# Antibody Fv edits against a RelE/ParE family toxin

The target is a bacterial type II toxin-antitoxin system RelE/ParE family toxin.

Target sequence: MTYRLEFTARSKAQLGKLPKNAQVRLAERIAALADDPRPPGSRKIKGHSDCYRIRWGDYRIVYTIVDKDLVVLVVCAGHRREVYERLASMEPTIRQLRREELD

Starting Fv, with heavy chain (HC) and light chain (LC) each numbered sequentially: VH: QVQLVESGGVVVQPGGSLRLSCAASGFTFSDYYMHWVRQAPGKGLEWVSLIKRKTGKTHYSDSVKGRFTISRDNSKNSLYLQMNSLRTEDTALYYCAKDIGSPGSRYSLDAWGQGTLVTVSS VL: QSVLTQPPSASGTPGQRVTISCSGSSANGFQNLVNWYQHLPGTAPKLLIYSNNKRPSGVPDRFSGSKSGTSASLAISGLQSEDEADYYCAAPGLFEPLVFGGGTKLTVL

Predicted structure:
Amino acid sequence: MTYRLEFTARSKAQLGKLPKNAQVRLAERIAALADDPRPPGSRKIKGHSDCYRIRWGDYRIVYTIVDKDLVVLVVCAGHRREVYERLASMEPTIRQLRREELD
Amino acid sequence: QVQLVESGGVVVQPGGSLRLSCAASGFTFSDYYMHWVRQAPGKGLEWVSLIKRKTGKTHYSDSVKGRFTISRDNSKNSLYLQMNSLRTEDTALYYCAKDIGSPGSRYSLDAWGQGTLVTVSS
Amino acid sequence: QSVLTQPPSASGTPGQRVTISCSGSSANGFQNLVNWYQHLPGTAPKLLIYSNNKRPSGVPDRFSGSKSGTSASLAISGLQSEDEADYYCAAPGLFEPLVFGGGTKLTVL
């Protein structure tokens, strides 16, 4: 099964602020999520609805999987020092975004 | 039989505003995402906007973001595109299109209207 | 310039097989959900192929799609004069839900 990849406006902006080599390498890894949303090297994030992260170097992409709609929604991107701090209060927002994908 | 009929395309001046409509029939309109796609003279197809079915969440191409607003009225089986701050490069045939709707195949447009022509010219 | 690259034209004779290519890259958000549209000027565009290789009801099986890596192809076998049209690939982009290729004008000789 192939998943559709989507970005929040915030995650799109966050990805665009990264160094260009990180953008390219992360984009390759994000693209691969379409065919395998839980690849080797992904890690489930506790306390957040069906959220996972993938990485390249010091950079992280956090996404939520909506299996019923075959969607991978990227919710956060950034340096490892910042990404988990941003994520700490995002669960209500992630739940809302997941409901919108089931729309 | 699915049908989509666009209307409202006219000649307008740059900086002007225009509202396009699309009347839908032959399917349960409220169950499907809907799209606008345009084709400028001598050019290819360009995706413009979509609206989801129940929450009404919208997406726009960067070329129209902040100027165009997509909306729907499910009680009237109608899709709309409000176009403000029109530019000459917005001159195009505007198509209304239905999303196929299956989870794994969304953003595939399985029914289209004949289009309505918008000309932005002094 | 489109992020999905198609040849601007293609040609063939009746009965032949013609392919039309569509090239993208992972950096530009090319995905495994390639659609193909047939557009006869003066008519509505028509979906020929979705999800890389699936045909909607009513599309003849002489139209087929395939994808390998960041490249996709539409093949038309048993070419007929009514196949003369513009053909567009489309796919989800990295940041836009849908991106079209530049289109290919197919001439049947």
């Amino acid at each position: 099964m192939t998943y559709r990849l989507e970005f929040t406006a915030r995650s799109k902006a966050q990805l665009g602020k990264l160094p260009k080599n990180a953008q390219v390498r992360l984009a390759e890894r994000i693209a691969a999520l379409a065919d395998d949303p839980r690849p080797p090297g992904s890690r489930k994030i506790k306390g957040h609805s069906d959220c996972y992260r993938i990485r390249w170097g010091d950079y992280r992409i956090v996404y939520t999987i909506v299996d019923k709609d075959l969607v991978v929604l990227v919710v956060c991107a950034g340096h490892r020092r910042e990404v988990y701090e941003r994520l700490a209060s995002m669960e209500p927002t992630i739940r809302q975004l997941r409901r919108e994908e089931l729309d | 039989q699915v049908q989509l009929v666009e209307s409202g395309g006219v000649v307008v001046q740059p900086g002007g505003s225009l509202r396009l409509s699309c009347a839908a029939s032959g399917f349960t309109f409220s169950d499907y995402y809907m799209h606008w796609v345009r084709q400028a003279p001598g050019k290819g197809l360009e995706w413009v906007s979509l609206i989801k079915r129940k929450t009404g969440k919208t997406h726009y191409s960067d070329s129209v973001k902040g100027r165009f607003t997509i909306s729907r009225d499910n009680s009237k089986n109608s899709l709309y595109l409000q176009m403000n701050s029109l530019r000459t490069e917005d001159t195009a045939l505007y198509y209304c299109a239905k999303d196929i709707g299956s989870p794994g195949s969304r953003y595939s447009l399985d029914a289209w209207g004949q289009g309505t022509l918008v000309t932005v010219s002094s | 310039q489109s992020v999905l690259t198609q040849p601007p034209s293609a040609s063939g004779t009746p009965g032949q097989r013609v392919t039309i290519s569509c090239s993208g890259s992972s950096a530009n958000g090319f995905q495994n959900l390639v659609n193909w549209y047939q557009h006869l000027p003066g008519t509505a565009p028509k979906l020929l192929i979705y999800s890389n290789n699936k045909r909607p009801s009513g599309v003849p099986d002489r139209f087929s799609g395939s994808k390998s890596g960041t490249s996709a192809s539409l093949a038309i076998s048993g070419l007929q004069s009514e196949d003369e049209a513009d053909y567009y690939c489309a796919a989800p982009g990295l940041f836009e839900p849908l991106v079209f290729g530049g289109g290919t004008k197919l001439t049947v000789l």

All structures and binding outcomes here are computed, not measured.

## HC K to E at 57, R to K at 106

As far as binding the target goes, HC K to E at position 57 with R to K at position 106 is predicted to be detrimental. Their respective salt bridges to target E100 and D69 disappear, while HC K106 stays near the like charge of target R4.

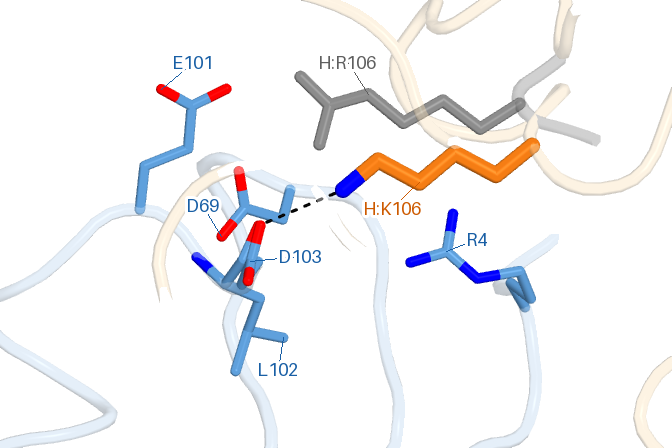
HC R to K at position 106, old side chain gray and new orange, with target R4, D69 and D103 in blue. Dashes in these pictures mark polar contacts in a single prediction; the discussion ignores those that don't recur across predictions.

## HC R to I at 106; LC L to V at 33, L to Y at 94

Per the model, HC R to I at position 106 with LC L to V at position 33 and L to Y at position 94 probably lowers affinity sharply. Isoleucine cannot keep arginine's bonds to target D69 and D103. LC V33 only grazes target T2, and LC Y94 leaves target F7 for A27.

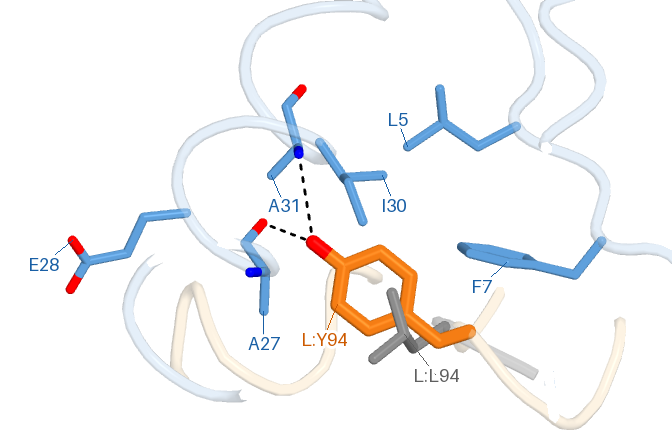
LC L to Y at position 94, with target F7 and A27.

## HC K to Y at 52; LC L to F at 33

Applied to this binder, HC K to Y at position 52 with LC L to F at position 33 is predicted to weaken binding. Tyrosine adds packing but replaces the salt bridge to target E101 with a hydrogen bond. LC F33, though larger, loses most contact with target T2.

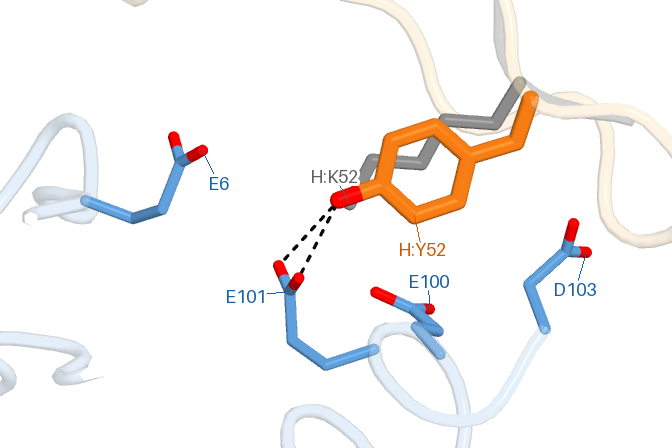
HC K to Y at position 52, with target E100, E101 and D103.

## HC R to Y at 53, P to W at 103

With HC R to Y at position 53 and P to W at position 103, predicted affinity falls steeply. The original arginine forms a salt bridge with target D103, and the proline rests against target D69. The variant cannot be placed reliably, so its contacts are unknown.

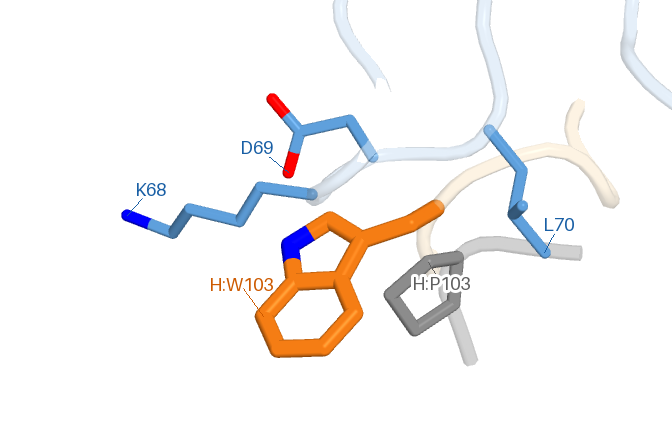
HC P to W at position 103, with target K68, D69 and L70.

## LC E to N at 96

For binding the target, LC E to N at position 96 is predicted to be neutral. Neither side chain holds a lasting contact from this CDR-L3 position, which may explain why removing the charge matters little.

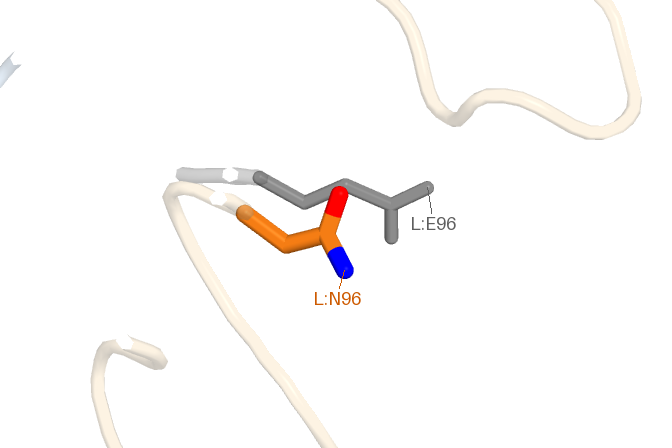
LC E to N at position 96, with no target residue near enough to draw.

## HC G to R at 104; LC N to L at 28, E to N at 96

Per the model, HC G to R at position 104 with LC N to L at position 28 and E to N at position 96 probably boosts affinity. Where glycine only brushes target L70, the long arginine packs against target D69 and L70. Neither LC residue makes firm contact, though HC K52 gains a salt bridge to target E6 and HC R106 loses its bridge to target D69. The added packing may help, but no edit is isolated. All three carry forward as the current lead.

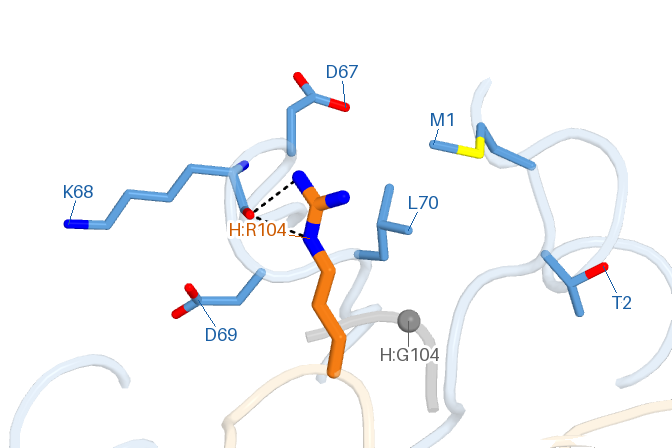
HC G to R at position 104, with target D69 and L70.

## LC Q to R at 31

Applied to the current lead, LC Q to R at position 31 is predicted to be detrimental. Neither residue touches the target consistently, so local contacts do not explain this. Farther away, HC K52 loses its bridge to target E6.

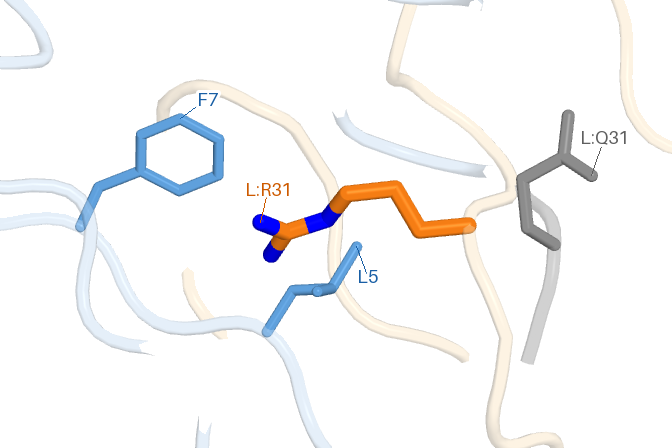
LC Q to R at position 31, the old binder overlaid on the new pose, with target L5 and F7.

## HC R to L at 106

With HC R to L at position 106, predicted affinity goes down. Leucine lies against target R4 but cannot donate arginine's hydrogen bond to the target D103 backbone, suggesting that polar reach matters more here than packing.

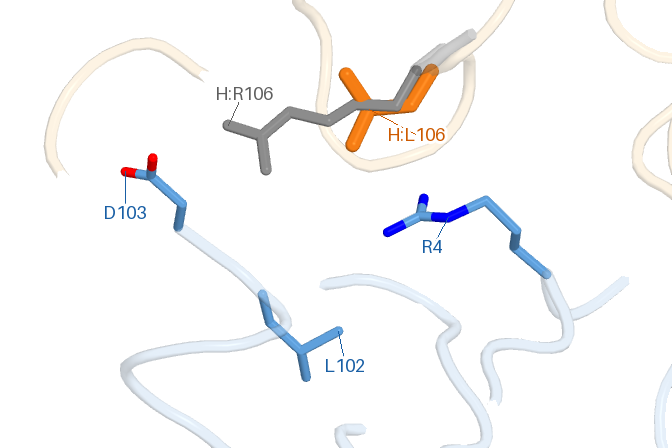
HC R to L at position 106, with target R4, L102 and D103.

## HC H to I at 59; LC N to S at 32, F to L at 95

As far as predicted binding goes, HC H to I at position 59 with LC N to S at position 32 and F to L at position 95 is neutral. Serine keeps the hydrogen bond to the target Y3 backbone, and the histidine has little contact to lose. LC L95 gives up most contact with target K12 and L15, at no evident net cost.

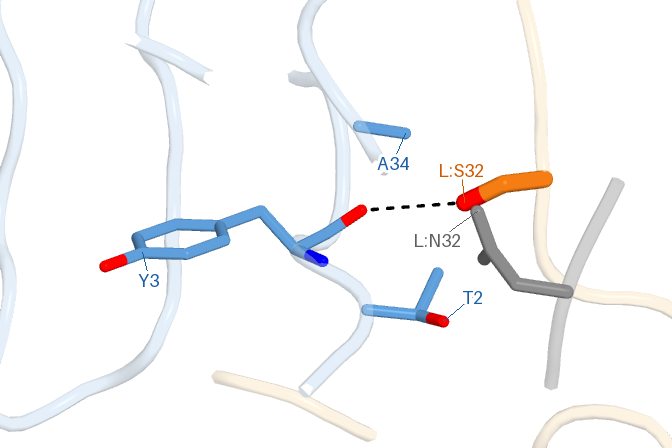
LC N to S at position 32, with target T2, Y3 and A34.

## HC Y to H at 33, R to Y at 53, R to F at 104

Per the model, HC Y to H at position 33, R to Y at position 53 and R to F at position 104 together probably lower affinity greatly. Removing arginines beside target D103 and D69 plausibly spoils the charge match, but no dependable pose is available to confirm that.

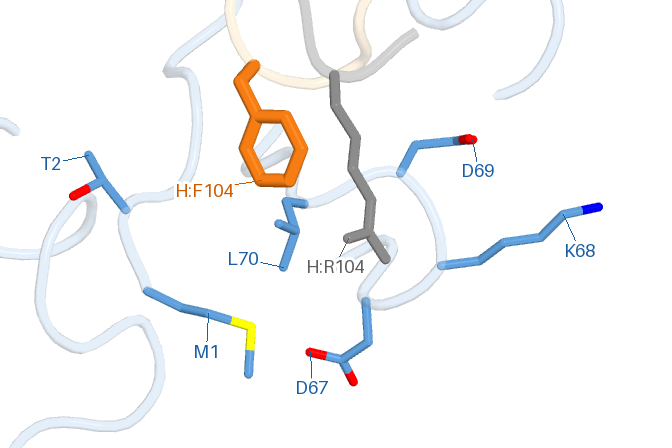
HC R to F at position 104, with target D69 and L70.

## HC R to F at 53, H to Q at 59

Applied to the current lead, HC R to F at position 53 with H to Q at position 59 is predicted to be neutral. HC F53 loses the salt bridge to target D103, yet packs against it and bonds to it through its own backbone, which may suffice. HC Q59 stays peripheral.

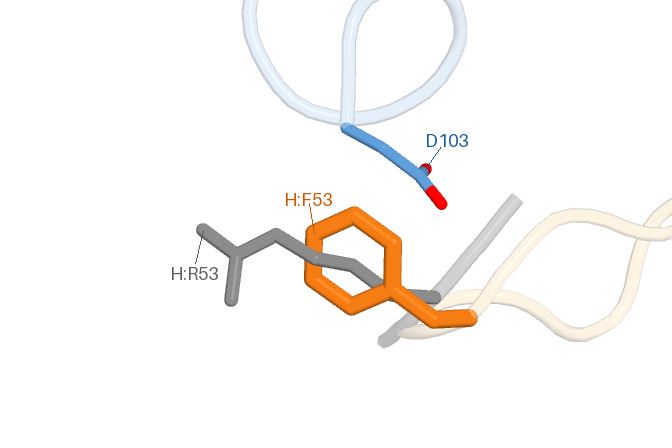
HC R to F at position 53, with target D103.

## HC K to N at 52

With HC K to N at position 52, computed affinity drops. The short, neutral asparagine loses lysine's salt bridges to target E6 and E101. HC K54 and T55 also lose hydrogen bonds to target D103, so the lysine may help seat CDR-H2.

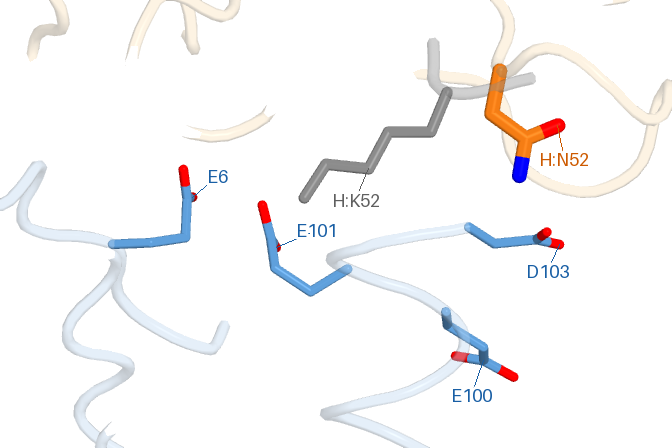
HC K to N at position 52, with target E6, E101 and D103.

## HC G to Y at 56

For binding the target, HC G to Y at position 56 is modelled as neutral. Both residues merely skim target D103, so the ring appears to be accommodated without contributing.

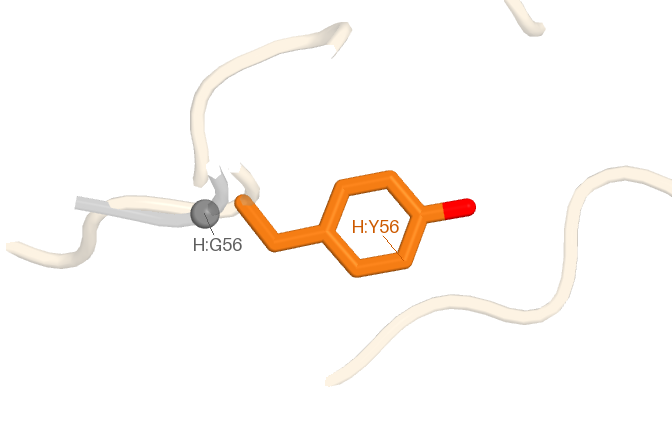
HC G to Y at position 56, with no target residue near enough to draw.

## HC F to L at 29, Y to N at 33, P to A at 103

Per the model, HC F to L at position 29, Y to N at position 33 and P to A at position 103 together probably cut affinity severely. Of the original residues, only the proline makes firm contacts, with target R4 and D69. The variant has no trustworthy pose, and altered loop shapes are only a possible cause.

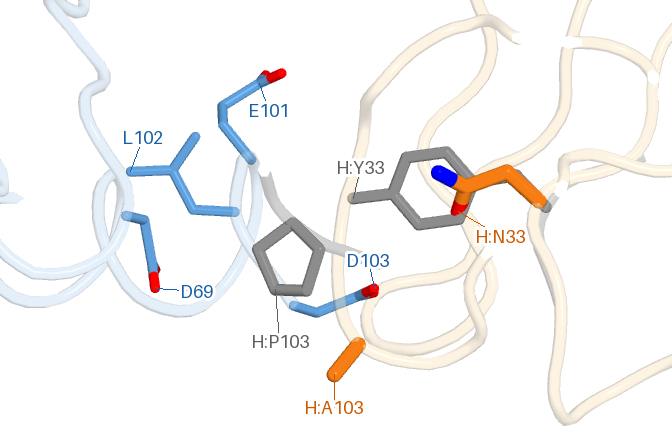
HC P to A at position 103 and Y to N at position 33, overlaid on the earlier pose, with target D69 and D103.

## HC K to G at 52

Applied to the current lead, HC K to G at position 52 is predicted to harm binding. As with asparagine, the bridges to target E6 and E101 vanish, along with neighboring hydrogen bonds to target D103. A new bridge from HC R106 to target E101 apparently does not compensate.

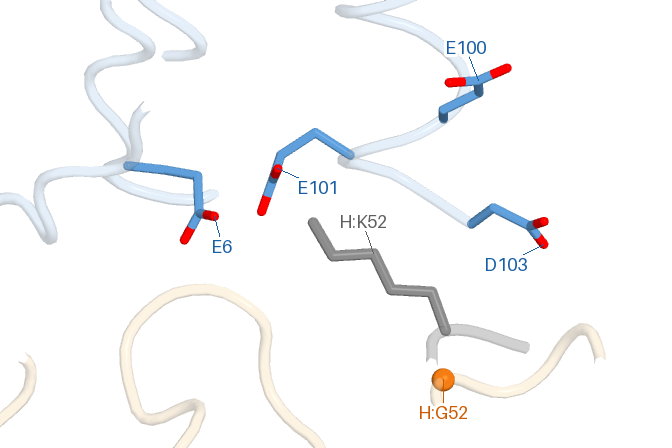
HC K to G at position 52, with target E6, E101 and D103.

## LC Q to A at 31, P to N at 97

With LC Q to A at position 31 and P to N at position 97, predicted affinity goes up. Neither original residue has a stable contact, nor does LC N97, but the pose shifts and LC A31 meets target A31. LC L28 now packs against target I30 and A31, and LC L94 pairs backbones with target F7. A smaller side chain and a freer CDR-L3 may allow this nonpolar fit, though their shares cannot be separated. Both edits join the current lead.

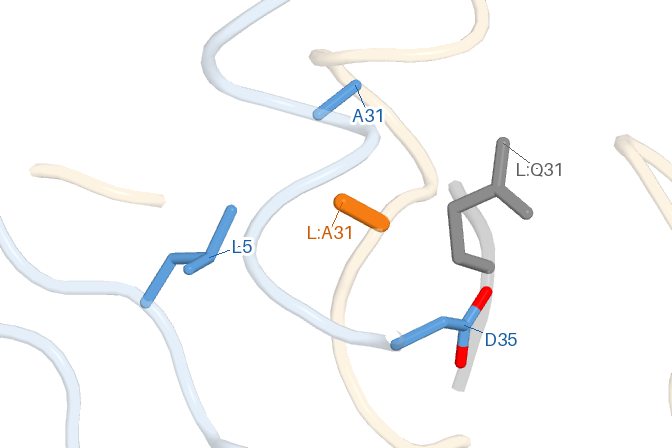
LC Q to A at position 31, with target L5, A31 and D35.

## HC K to R at 52, R to P at 106; LC L to R at 28

As far as predicted binding goes, HC K to R at position 52 and R to P at position 106 with LC L to R at position 28 is strongly detrimental. The pose moves, and HC R52 lacks the bridge to target E101 despite its charge. Proline cannot donate hydrogen bonds to the target L102 and D103 backbone. LC R28 abandons target A27, I30 and A31, a nonpolar patch ill suited to a charge.

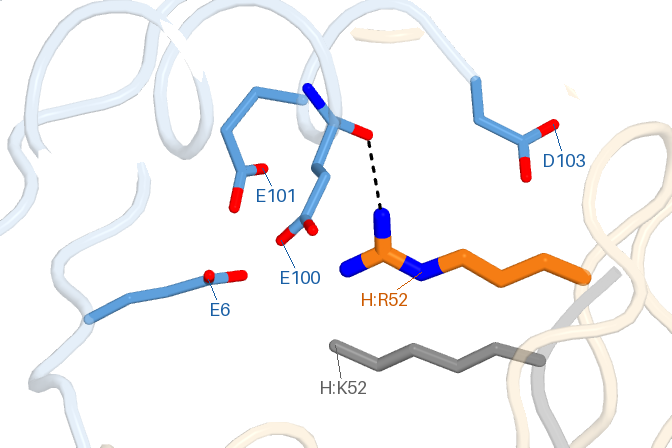
HC K to R at position 52, with target E100, E101 and D103.

## HC Y to W at 33

Per the model, HC Y to W at position 33 probably boosts affinity. Tyrosine only grazes target E101 to D103, whereas tryptophan hydrogen-bonds to the target D103 backbone, plausibly through its indole NH. HC R106 regains its bridge to target D69, and HC K52 switches from target E101 to E100, so rearrangement may contribute. The edit is kept.

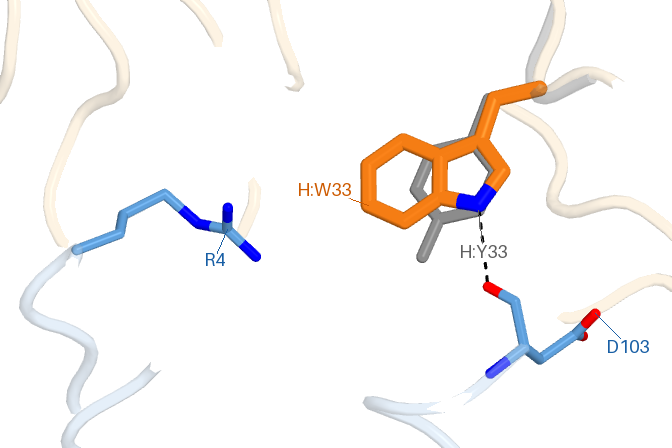
HC Y to W at position 33, the old binder overlaid on the new pose, with target R4 and D103.

## The final design and what the target favors

The best design carries HC W33 and R104 with LC L28, A31, N96 and N97. It is predicted to bind far better than the start, through a confidently modelled interface.

Final sequence: VH: QVQLVESGGVVVQPGGSLRLSCAASGFTFSDYWMHWVRQAPGKGLEWVSLIKRKTGKTHYSDSVKGRFTISRDNSKNSLYLQMNSLRTEDTALYYCAKDIGSPRSRYSLDAWGQGTLVTVSS VL: QSVLTQPPSASGTPGQRVTISCSGSSALGFANLVNWYQHLPGTAPKLLIYSNNKRPSGVPDRFSGSKSGTSASLAISGLQSEDEADYYCAAPGLFNNLVFGGGTKLTVL

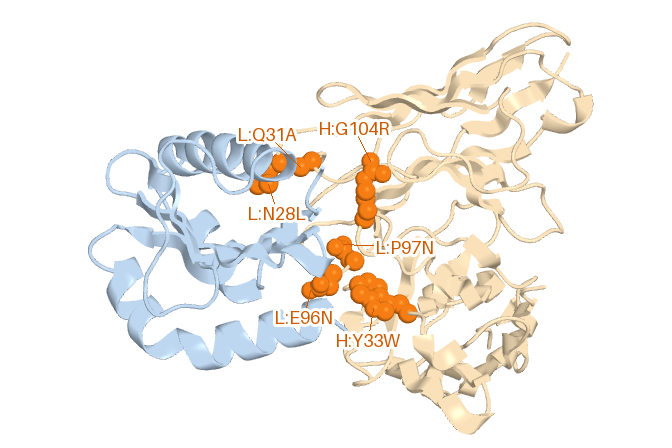
The final complex, target pale blue and binder pale orange, with side chains that differ from the start as orange spheres.

The predictions favor hydrogen-bond donors and positive charge around the target's acidic end, E100 to D103. HC W33 and HC positions 52 to 55 carry this part, with lysine preferred at 52 and several bonds supplied by the backbone. Near target D69 and L70, they favor HC P103 and arginines at HC 104 and 106.

On the LC side, they favor nonpolar packing: LC L28 against target F7, A27, I30 and A31, a small LC A31 against target L5, and LC L94 along target L5 and F7. Small polar residues at LC 32 and 96 add hydrogen bonds. Much of this evidence comes from combined edits.

The predictions argue against replacing HC K52 or R106, placing arginine at LC 28 or 31, or changing HC P103 together with residues facing the target's acidic end. Positive charge appears useful where it meets acidic side chains or backbone oxygens, rather than across the whole binder.